Recognition of an Acetolactate Synthase Surface by a Nanobody

Where a helix runs through a short loop into a strand, a protein can expose charged side chains, hydrophobic side chains and polar backbone close together. A binder must cover the nonpolar parts while compensating any polar group that it takes away from water. A site of this kind on acetolactate synthase from Endozoicomonas is the target here, and the binder is a nanobody. All structures, and every rise or fall in binding, are computed predictions that no measurement has confirmed.

Target sequence: MSSSQQSPKTNYSLTIQCHKKPEVMERLLRVVRHRGFDLESCSMSSSECGKMVSADLDVCSERPIEMLTSQIEKLYDVLYVRQPMAANTMTQESIF

Starting nanobody: EVQLVESGGGLVQAGGSLRLSCVASGIIPSNAALAWYRQPPGNERDWVATINARAKKYADSVKGRFTVSRDNAKNTLYLQMNSLEPEDTATYYCWDYERKIWGQGTLVTVSS

Predicted complex (target, then binder):
């Protein structure tokens, strides 16, 4: 268990659909690091007859997820970014 | 329960232009990711273009000739196709990434 007593961090799950290009995963992970998100897990699978890649990332940061997802959406080979809604976010009255 | 309906296909001479429309029967969020795909006769469906909240993306074979756009007030996705070539002949489909639904397709035939 890493130390989290300095600042509260939030875990996020992302699903990203990209073109199958040699450097696409490298570029994704570079953005994660550059935006200050900790990578907790990463998995990749081919989709749509091997022409597409679906990447599932679990990341952790004290920063808003939009700082990451907006940059991922701009990447040349990225087509779609989805953040599954967490159960806690569905009860918005408990956020504060 | 959302349906996508493509239109605007037809026969066109090489070098010509067409504008395809894809109308959704329900409200699509203004930041939704939507795409155009095409299926040439006897071949698999190929990606053409995507529009998401941040960017528009194009297959190398259509870059510079095709433009994807949308009109959120009309729930409509567009594909402007210029400088058409016979290799662009295909049934064109729209795709909604979040809802995972396809349209029925509209046929484009480009003659030389």
């Amino acid at each position: 268990m890493s130390s989290s007593q300095q600042s509260p961090k939030t875990n996020y799950s992302l699903t990203i659909q990209c073109h199958k290009k040699p450097e696409v995963m490298e570029r994704l992970l570079r953005v994660v690091r550059h935006r200050g998100f900790d990578l907790e897990s990463c998995s990749m699978s081919s989709s749509e007859c091997g022409k597409m890649v679906s990447a599932d990332l679990d990341v952790c940061s004290e920063r808003p997820i939009e700082m990451l997802t907006s940059q991922i959406e701009k990447l040349y080979d990225v087509l779609y970014v989805r953040q599954p809604m967490a159960a806690n976010t569905m009860t918005q009255e408990s956020i504060f | 329960e959302v349906q996508l309906v493509e239109s605007g296909g037809g026969l066109v001479q090489a070098g010509g232009s067409l504008r395809l429309s894809c109308v959704a029967s329900g409200i699509i969020p203004s930041n939704a990711a939507l795409a155009w795909y095409r299926q040439p006769p006897g071949n698999e469906r190929d990606w053409v273009a995507t529009i998401n909240a941040r960017a528009k993306k194009y297959a190398d074979s259509v870059k510079g000739r095709f433009t994807v756009s949308r009109d959120n007030a009309k729930n409509t996705l567009y594909l402007q196709m210029n400088s058409l070539e016979p290799e662009d002949t295909a049934t064109y489909y729209c795709w909604d990434y979040e809802r995972k639904i396809w349209g029925q397709g509209t046929l484009v035939t480009v003659s030389s």

Residues are numbered sequentially along each chain, not by an antibody scheme. At the start, the binder's CDR2 loop lies against the target's helix (Ser70, Glu73, Lys74) and the backbone that follows it. Binder residues Ala33, Trp47, Thr50 and Tyr97 gather around the strand that carries target Leu79 and Tyr80, and the framework also reaches target His19, Lys51 and Tyr76. Each trial alters the best design so far, called the template, and is compared with it.

Trial 1 makes three substitutions: Ala32 to Asp in CDR1, Arg54 to Ser in CDR2 and Glu98 to Ser in CDR3. Ala32 has no lasting contact, Arg54 lies across target Ser70, Glu73 and Lys74 with a salt bridge to Glu73, and Glu98 hydrogen-bonds to target Tyr80. Predicted affinity increases, and all three are carried forward. Ser54 hydrogen-bonds to Glu73 and still touches Lys74, Ser98 only grazes Tyr80, and Asp32 finds no steady partner. Binder Asn52 gains a hydrogen bond to the Glu73 backbone, and binder Glu44 a salt bridge to target Lys51. A small polar residue at 54 may let CDR2 settle closer, although no single substitution can be credited.

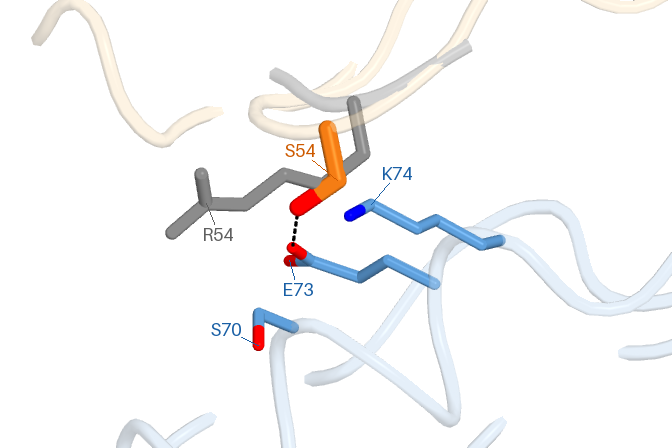
Binder Arg54 to Ser, with the old side chain in gray, the new one in orange, and target Ser70, Glu73 and Lys74 in blue. The close-ups each come from a single predicted structure, whose polar contacts are dashed; the text goes by what most predictions agree on, which may be fewer bonds.

Trial 2 changes Asn52 to Leu in CDR2, where the asparagine hydrogen-bonds to the backbone of target Glu73 and Leu79. Predicted affinity decreases sharply, and the variant cannot be placed reliably on the target. Leucine is similar in size but has no polar side-chain group, so it would probably leave that backbone covered and unsatisfied.

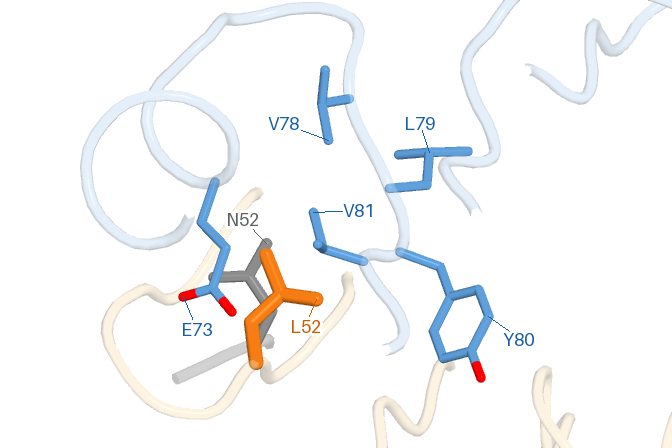
Binder Asn52 to Leu, beside target Glu73, Val78, Leu79, Tyr80 and Val81.

In trial 3 the substitution is Asn52 to Arg, replacing the same backbone-bound amide with a long, charged side chain. The result is a large decrease in predicted affinity, with no dependable model of the complex. Arginine can donate hydrogen bonds, but its donors probably lie too far out for the space that asparagine occupies.

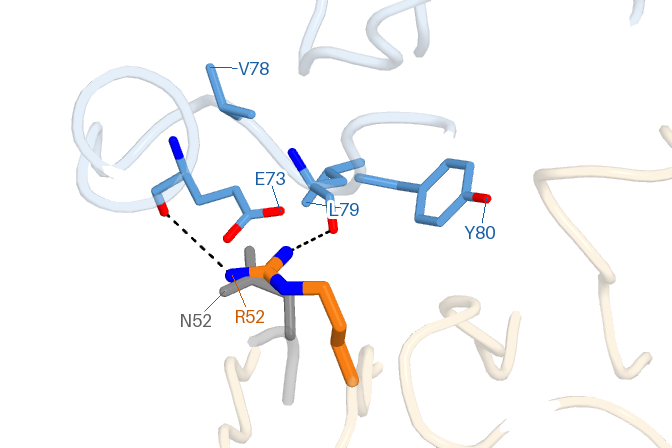
Binder Asn52 to Arg, near target Glu73, Val78, Leu79 and Tyr80.

Trial 4 changes Tyr97 to Val in CDR3, where the ring rests against target Leu79 and Tyr80. Predicted affinity decreases. Valine keeps both neighbors and adds target Gln17, but the framework contacts shift: binder Trp47 leaves Leu79 and touches target Tyr76, while binder Tyr37 meets target His19 and Met52. The smaller side chain seems to let the nanobody sit differently, and the added contacts do not make up for the ring.

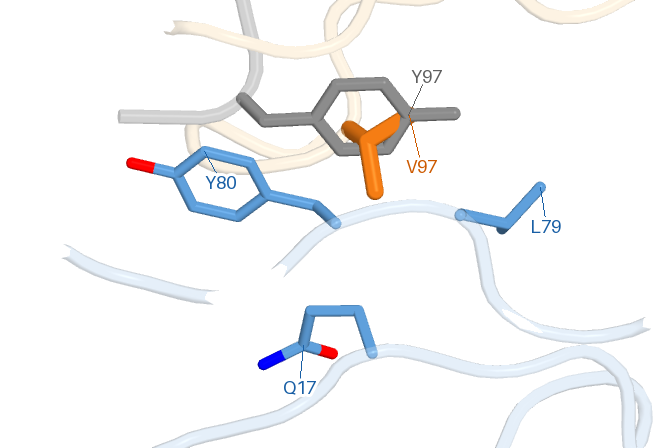
Binder Tyr97 to Val, with target Gln17, Leu79 and Tyr80.

Trial 5 changes Lys57 to Gln. This CDR2 lysine hydrogen-bonds to the backbone of target Glu73, Leu75 and Val78, where the helix gives way to the loop. Predicted affinity decreases greatly, and the binding geometry becomes uncertain. The end of a helix exposes carbonyl oxygens, and a positive ammonium group probably serves such a cluster better than a shorter, neutral amide.

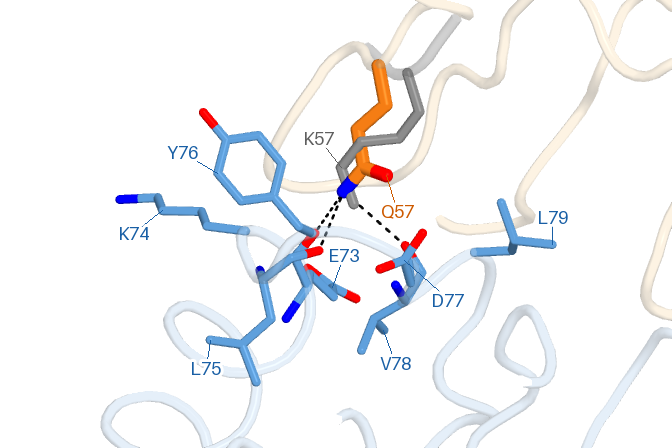
Binder Lys57 to Gln, against the target segment from Glu73 to Leu79.

Ala33 to Arg, in CDR1, is the substitution of trial 6. The alanine methyl group sits against target Tyr80. A steep decrease in predicted affinity follows, and no convincing bound arrangement emerges. The likely cause is that a space fitted by a methyl group cannot take a long, charged side chain.

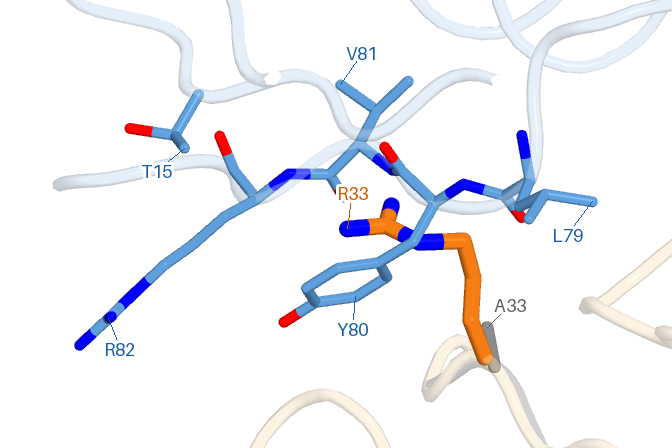
Binder Ala33 to Arg, overlaid on the template's pose, with target Thr15 and Leu79 to Arg82.

Trial 7 changes Asn31 to His, at a CDR1 position with no persistent target contact. Predicted affinity increases, and His31 joins the template. The histidine brushes target Tyr80 and Gln83. Its larger, polar ring may extend the rim of the interface, though such light contacts explain the gain only in part.

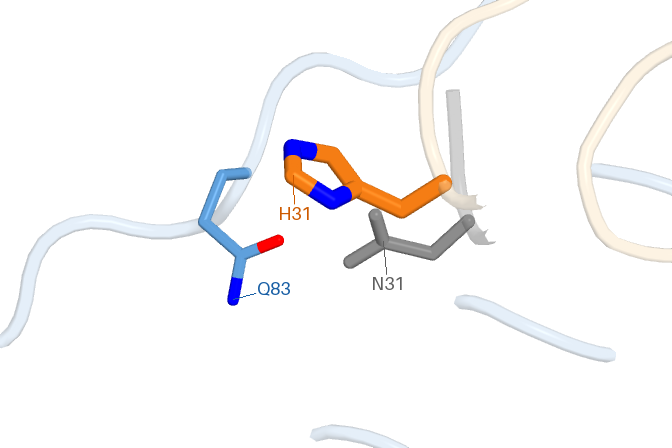
Binder Asn31 to His, near target Gln83.

Trial 8 changes Ser54 to Tyr. The serine hydrogen-bonds to target Glu73 and lies against both it and Lys74. Predicted affinity decreases markedly. Tyrosine spreads over target Ser70, Glu73 and Lys74 much as the original arginine does, but without a polar bond. Distant contacts also disappear: binder Glu44 with target Lys51, binder Asp60 with target Tyr76, and binder Tyr97 with target Leu79. Bulk against the helix may lever the rest of the nanobody out of position.

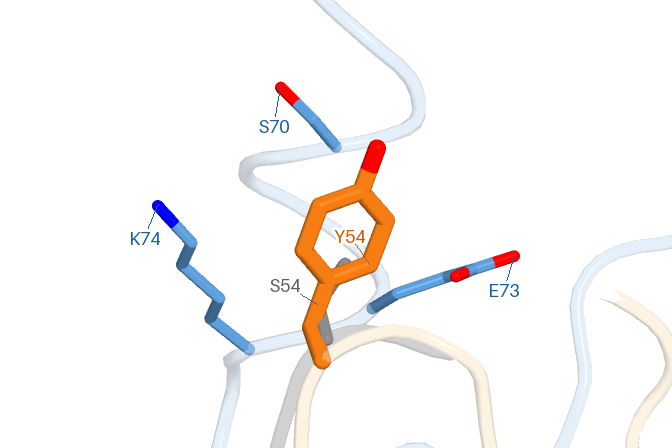
Binder Ser54 to Tyr, beside target Ser70, Glu73 and Lys74.

Trial 9 changes Asp32 to Ser. In the current template the aspartate hydrogen-bonds to target Tyr80. Predicted affinity is essentially unchanged, and the template keeps Asp32. Serine makes no steady contact, which suggests that the lost bond is worth little, as is common where water can take a partner's place.

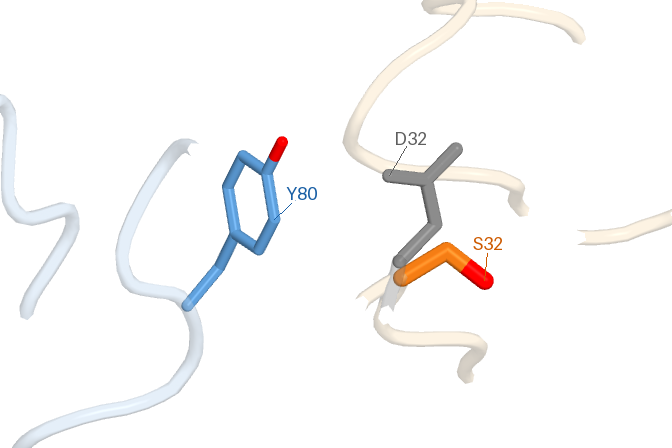
Binder Asp32 to Ser, with target Tyr80.

In trial 10, His31 to Ile replaces the ring that lightly touches target Tyr80 and Gln83. There is a decrease in predicted affinity. Isoleucine holds no contact with the target, plausibly because a branched hydrocarbon offers little to a polar neighbor such as Gln83.

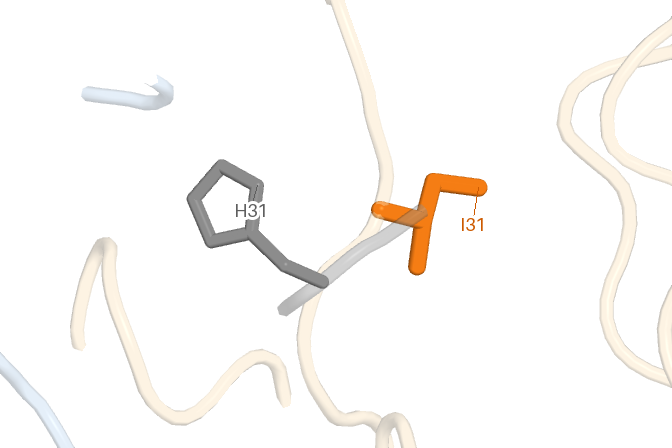
Binder His31 to Ile, with the old binder overlaid on the new pose and no target residue near enough to draw.

Trial 11 combines Asp32 to Ser, Thr50 to Ala and Lys57 to His. Asp32 bonds to target Tyr80, Thr50 in CDR2 leans on target Leu79, and Lys57 holds the backbone at the end of the target helix. Predicted affinity decreases strongly. Ser32 and Ala50 scarcely reach those partners, while His57 touches Leu79 and bonds to the backbone of target Glu73 and Val78, but not Leu75. Since Ser32 alone is neutral, the cost probably lies at position 50, position 57 or both.

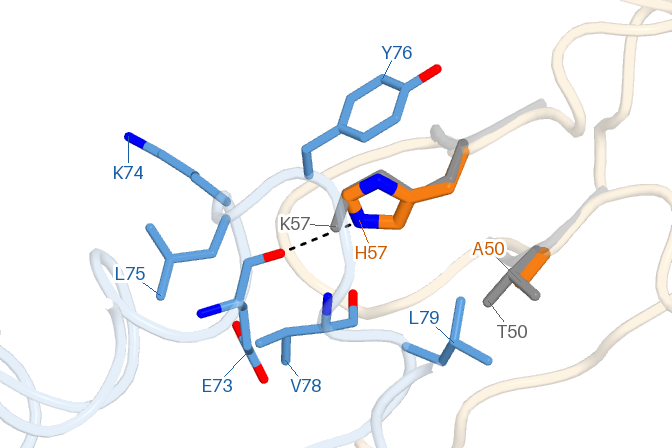
Binder Lys57 to His and Thr50 to Ala, with target residues including Glu73, Leu75, Val78 and Leu79.

Trial 12 brings together Asn52 to Asp, Ala53 to Asp and Ser98 to Arg. Asn52 bonds to the target backbone, its CDR2 neighbor Ala53 grazes target Glu73, and Ser98 in this template rests on target Tyr80. The decrease in predicted affinity is large, and the complex cannot be modelled with confidence. Two new carboxylates would plausibly be repelled by Glu73 and nearby carbonyls, but their effect cannot be separated from that of the arginine.

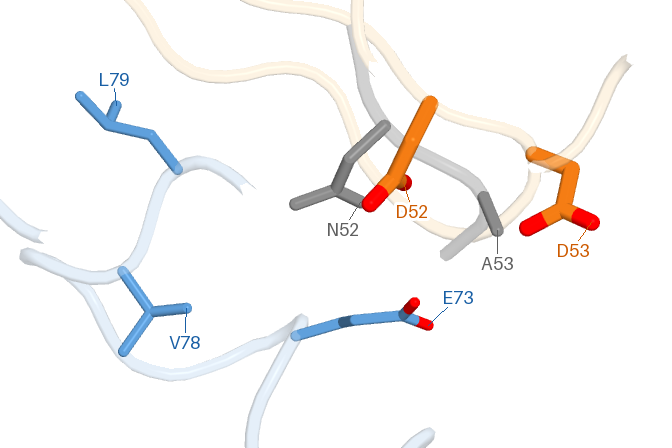
Binder Asn52 to Asp and Ala53 to Asp, overlaid on the template's pose, with target Glu73, Val78 and Leu79.

Trial 13 changes Ala53 to Pro, where the alanine only just reaches target Glu73. Predicted affinity increases, and the proline is carried forward. Its ring makes fuller contact with Glu73, and binder Lys57 now lies against target Leu79, although binder Asp60 loses its hydrogen bond to target Tyr76. Proline adds nonpolar surface and restricts the backbone, so it may hold CDR2 in a shape that suits the site.

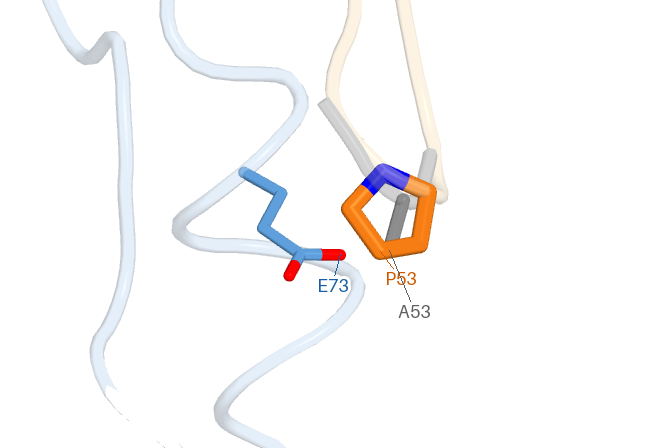
Binder Ala53 to Pro, next to target Glu73.

In trial 14, Tyr97 to Leu puts an aliphatic side chain in place of the ring that covers target Leu79 and Tyr80. Predicted affinity decreases sharply, with no trustworthy placement of the binder. Taken with the valine result, this suggests that hydrophobicity alone does not replace the broad, flat face of tyrosine. The contacts do not show why leucine costs more than valine, and the two templates also differ.

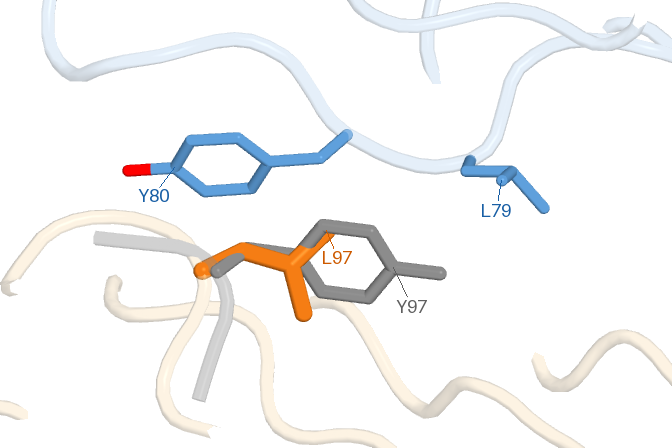
Binder Tyr97 to Leu, with target Leu79 and Tyr80.

Trial 15 combines Pro53 to Ser, Ser54 to Gly and Ser98 to Trp. Pro53 and Ser54 both meet target Glu73, the serine through a hydrogen bond, and Ser98 now only skims target Tyr80. Predicted affinity decreases greatly, and no bound orientation is well defined. Losing proline while gaining glycine may loosen CDR2, and tryptophan may crowd the target strand; either or both could be responsible.

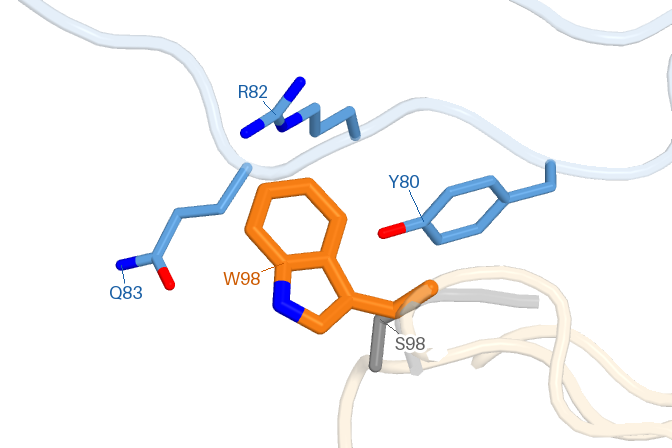
Binder Ser98 to Trp, overlaid on the template's pose, with target Tyr80, Arg82 and Gln83.

Trial 16 makes the substitutions His31 to Asn, Pro53 to Ser and Ser54 to His. In this template His31 touches and hydrogen-bonds to target Gln83, while Pro53 and Ser54 sit on the target helix. Predicted affinity decreases. Asn31 and Ser53 make only glancing contacts, whereas His54 covers target Ser70, Glu73 and Lys74 and keeps a hydrogen bond to Glu73. Binder Asp46 gains a salt bridge to target Lys51. Looser contact at 31 and 53 and added bulk at 54 may all contribute.

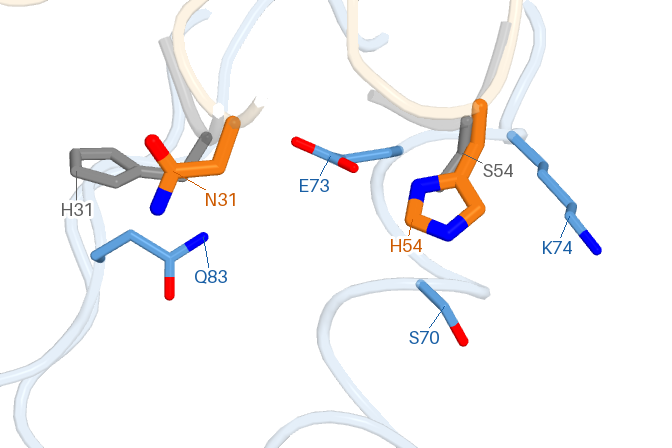
Binder Ser54 to His and His31 to Asn, with target Ser70, Glu73, Lys74 and Gln83.

Trial 17 combines Asp32 to Arg, Ser54 to Gly and Tyr97 to Pro. Asp32 is now in faint contact with target Tyr80, Ser54 bonds to target Glu73, and Tyr97 covers target Leu79 and Tyr80. A large decrease in predicted affinity results. Arg32 lies on Tyr80, Gly54 makes a backbone hydrogen bond with Glu73, and Pro97 keeps the tyrosine's neighbors. However, binder Trp47 and Lys57 both leave Leu79, and the framework gains the same contacts as with Val97. That resemblance points to the missing ring as one cause, without isolating it.

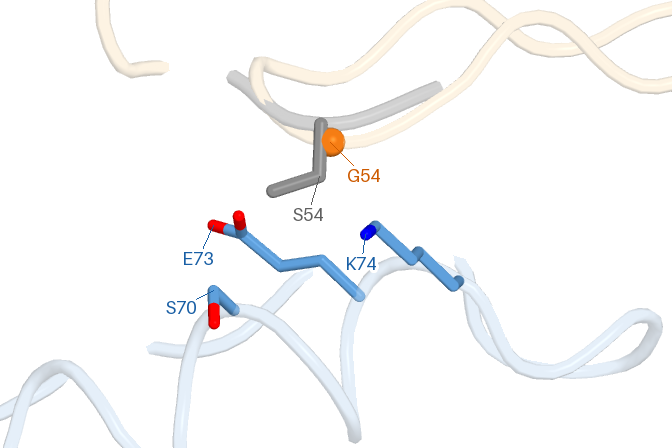
Binder Ser54 to Gly, beside target Ser70, Glu73 and Lys74.

Trial 18 joins His31 to Asn and Pro53 to Ser with Lys56 to Ile. His31 engages target Gln83, Pro53 rests on target Glu73, and Lys56 in CDR2 has no regular partner on the target. Predicted affinity decreases steeply. Yet Asn31 hydrogen-bonds to Gln83, Ser53 hydrogen-bonds to Glu73, and Ile56 stays out of contact. The new bonds may not repay the lost ring contacts, but the interface does not explain a loss of this size.

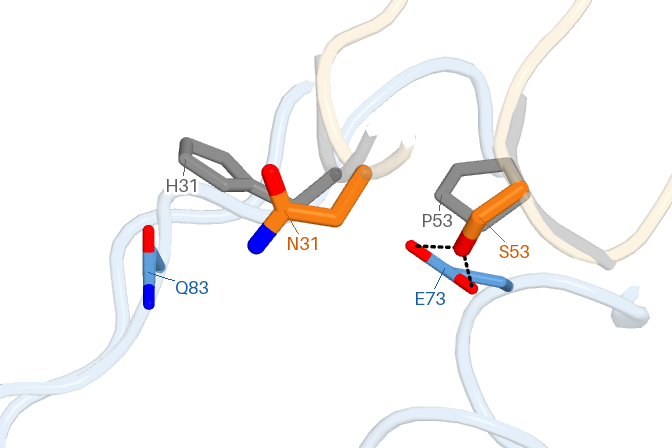
Binder His31 to Asn and Pro53 to Ser, with target Glu73 and Gln83.

Trial 19 changes Asn52 to Val, removing the amide that bridges the backbone of target Glu73 and Leu79. Predicted affinity decreases sharply, and the model settles on no reliable complex. Valine, like leucine, has no side-chain hydrogen bonding, which supports the view that this position needs both the length and the polarity of asparagine.

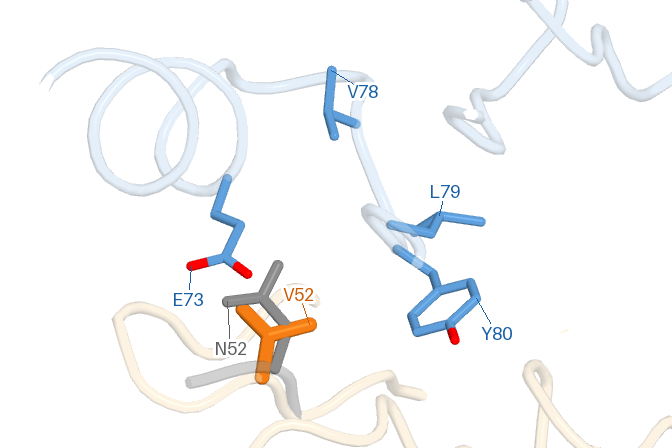
Binder Asn52 to Val, overlaid on the template's pose, with target Glu73, Val78, Leu79 and Tyr80.

The best design overall is the template from trial 13. It carries Asn31 to His, Ala32 to Asp, Ala53 to Pro, Arg54 to Ser and Glu98 to Ser. Its predicted affinity is much higher than that of the starting nanobody, and its interface is modelled with confidence.

Final nanobody: EVQLVESGGGLVQAGGSLRLSCVASGIIPSHDALAWYRQPPGNERDWVATINPSAKKYADSVKGRFTVSRDNAKNTLYLQMNSLEPEDTATYYCWDYSRKIWGQGTLVTVSS

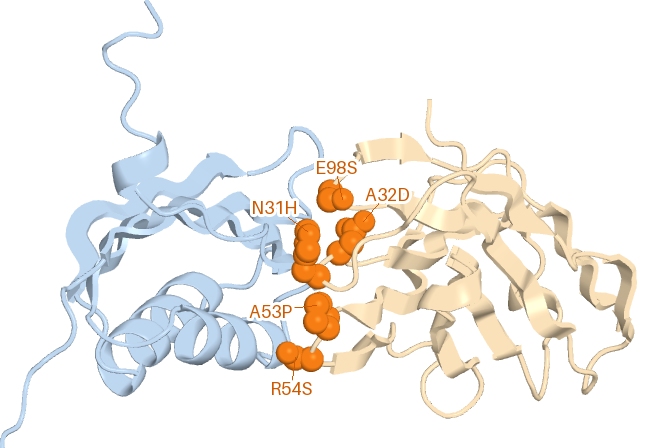
The whole final complex, with the target in pale blue, the binder in pale orange and side chains that differ from the start as orange spheres.

The predictions favor a binder that satisfies the target's exposed backbone from Glu73 to Leu79, using a short, neutral amide at binder position 52 and a lysine at 57. Every variant that replaces either one fares far worse. Between them, a rigid proline at 53 and a small, hydrogen-bonding serine at 54 suit the helix surface around target Glu73.

Around target Leu79 and Tyr80, the favored binder has an aromatic ring at 97 and a small side chain at 33, supported by Trp47 and Thr50, neither of which is tested alone. At the rim, binder His31 offers a polar ring to target Gln83, binder Glu44 pairs with target Lys51, and binder position 32 accepts aspartate or serine. The predictions disfavor nonpolar or long, charged side chains at 52, bulk at 33 or 54, and aliphatic residues at 31 or 97. Additional contacts elsewhere do not appear to repay a disturbed fit around target Leu79.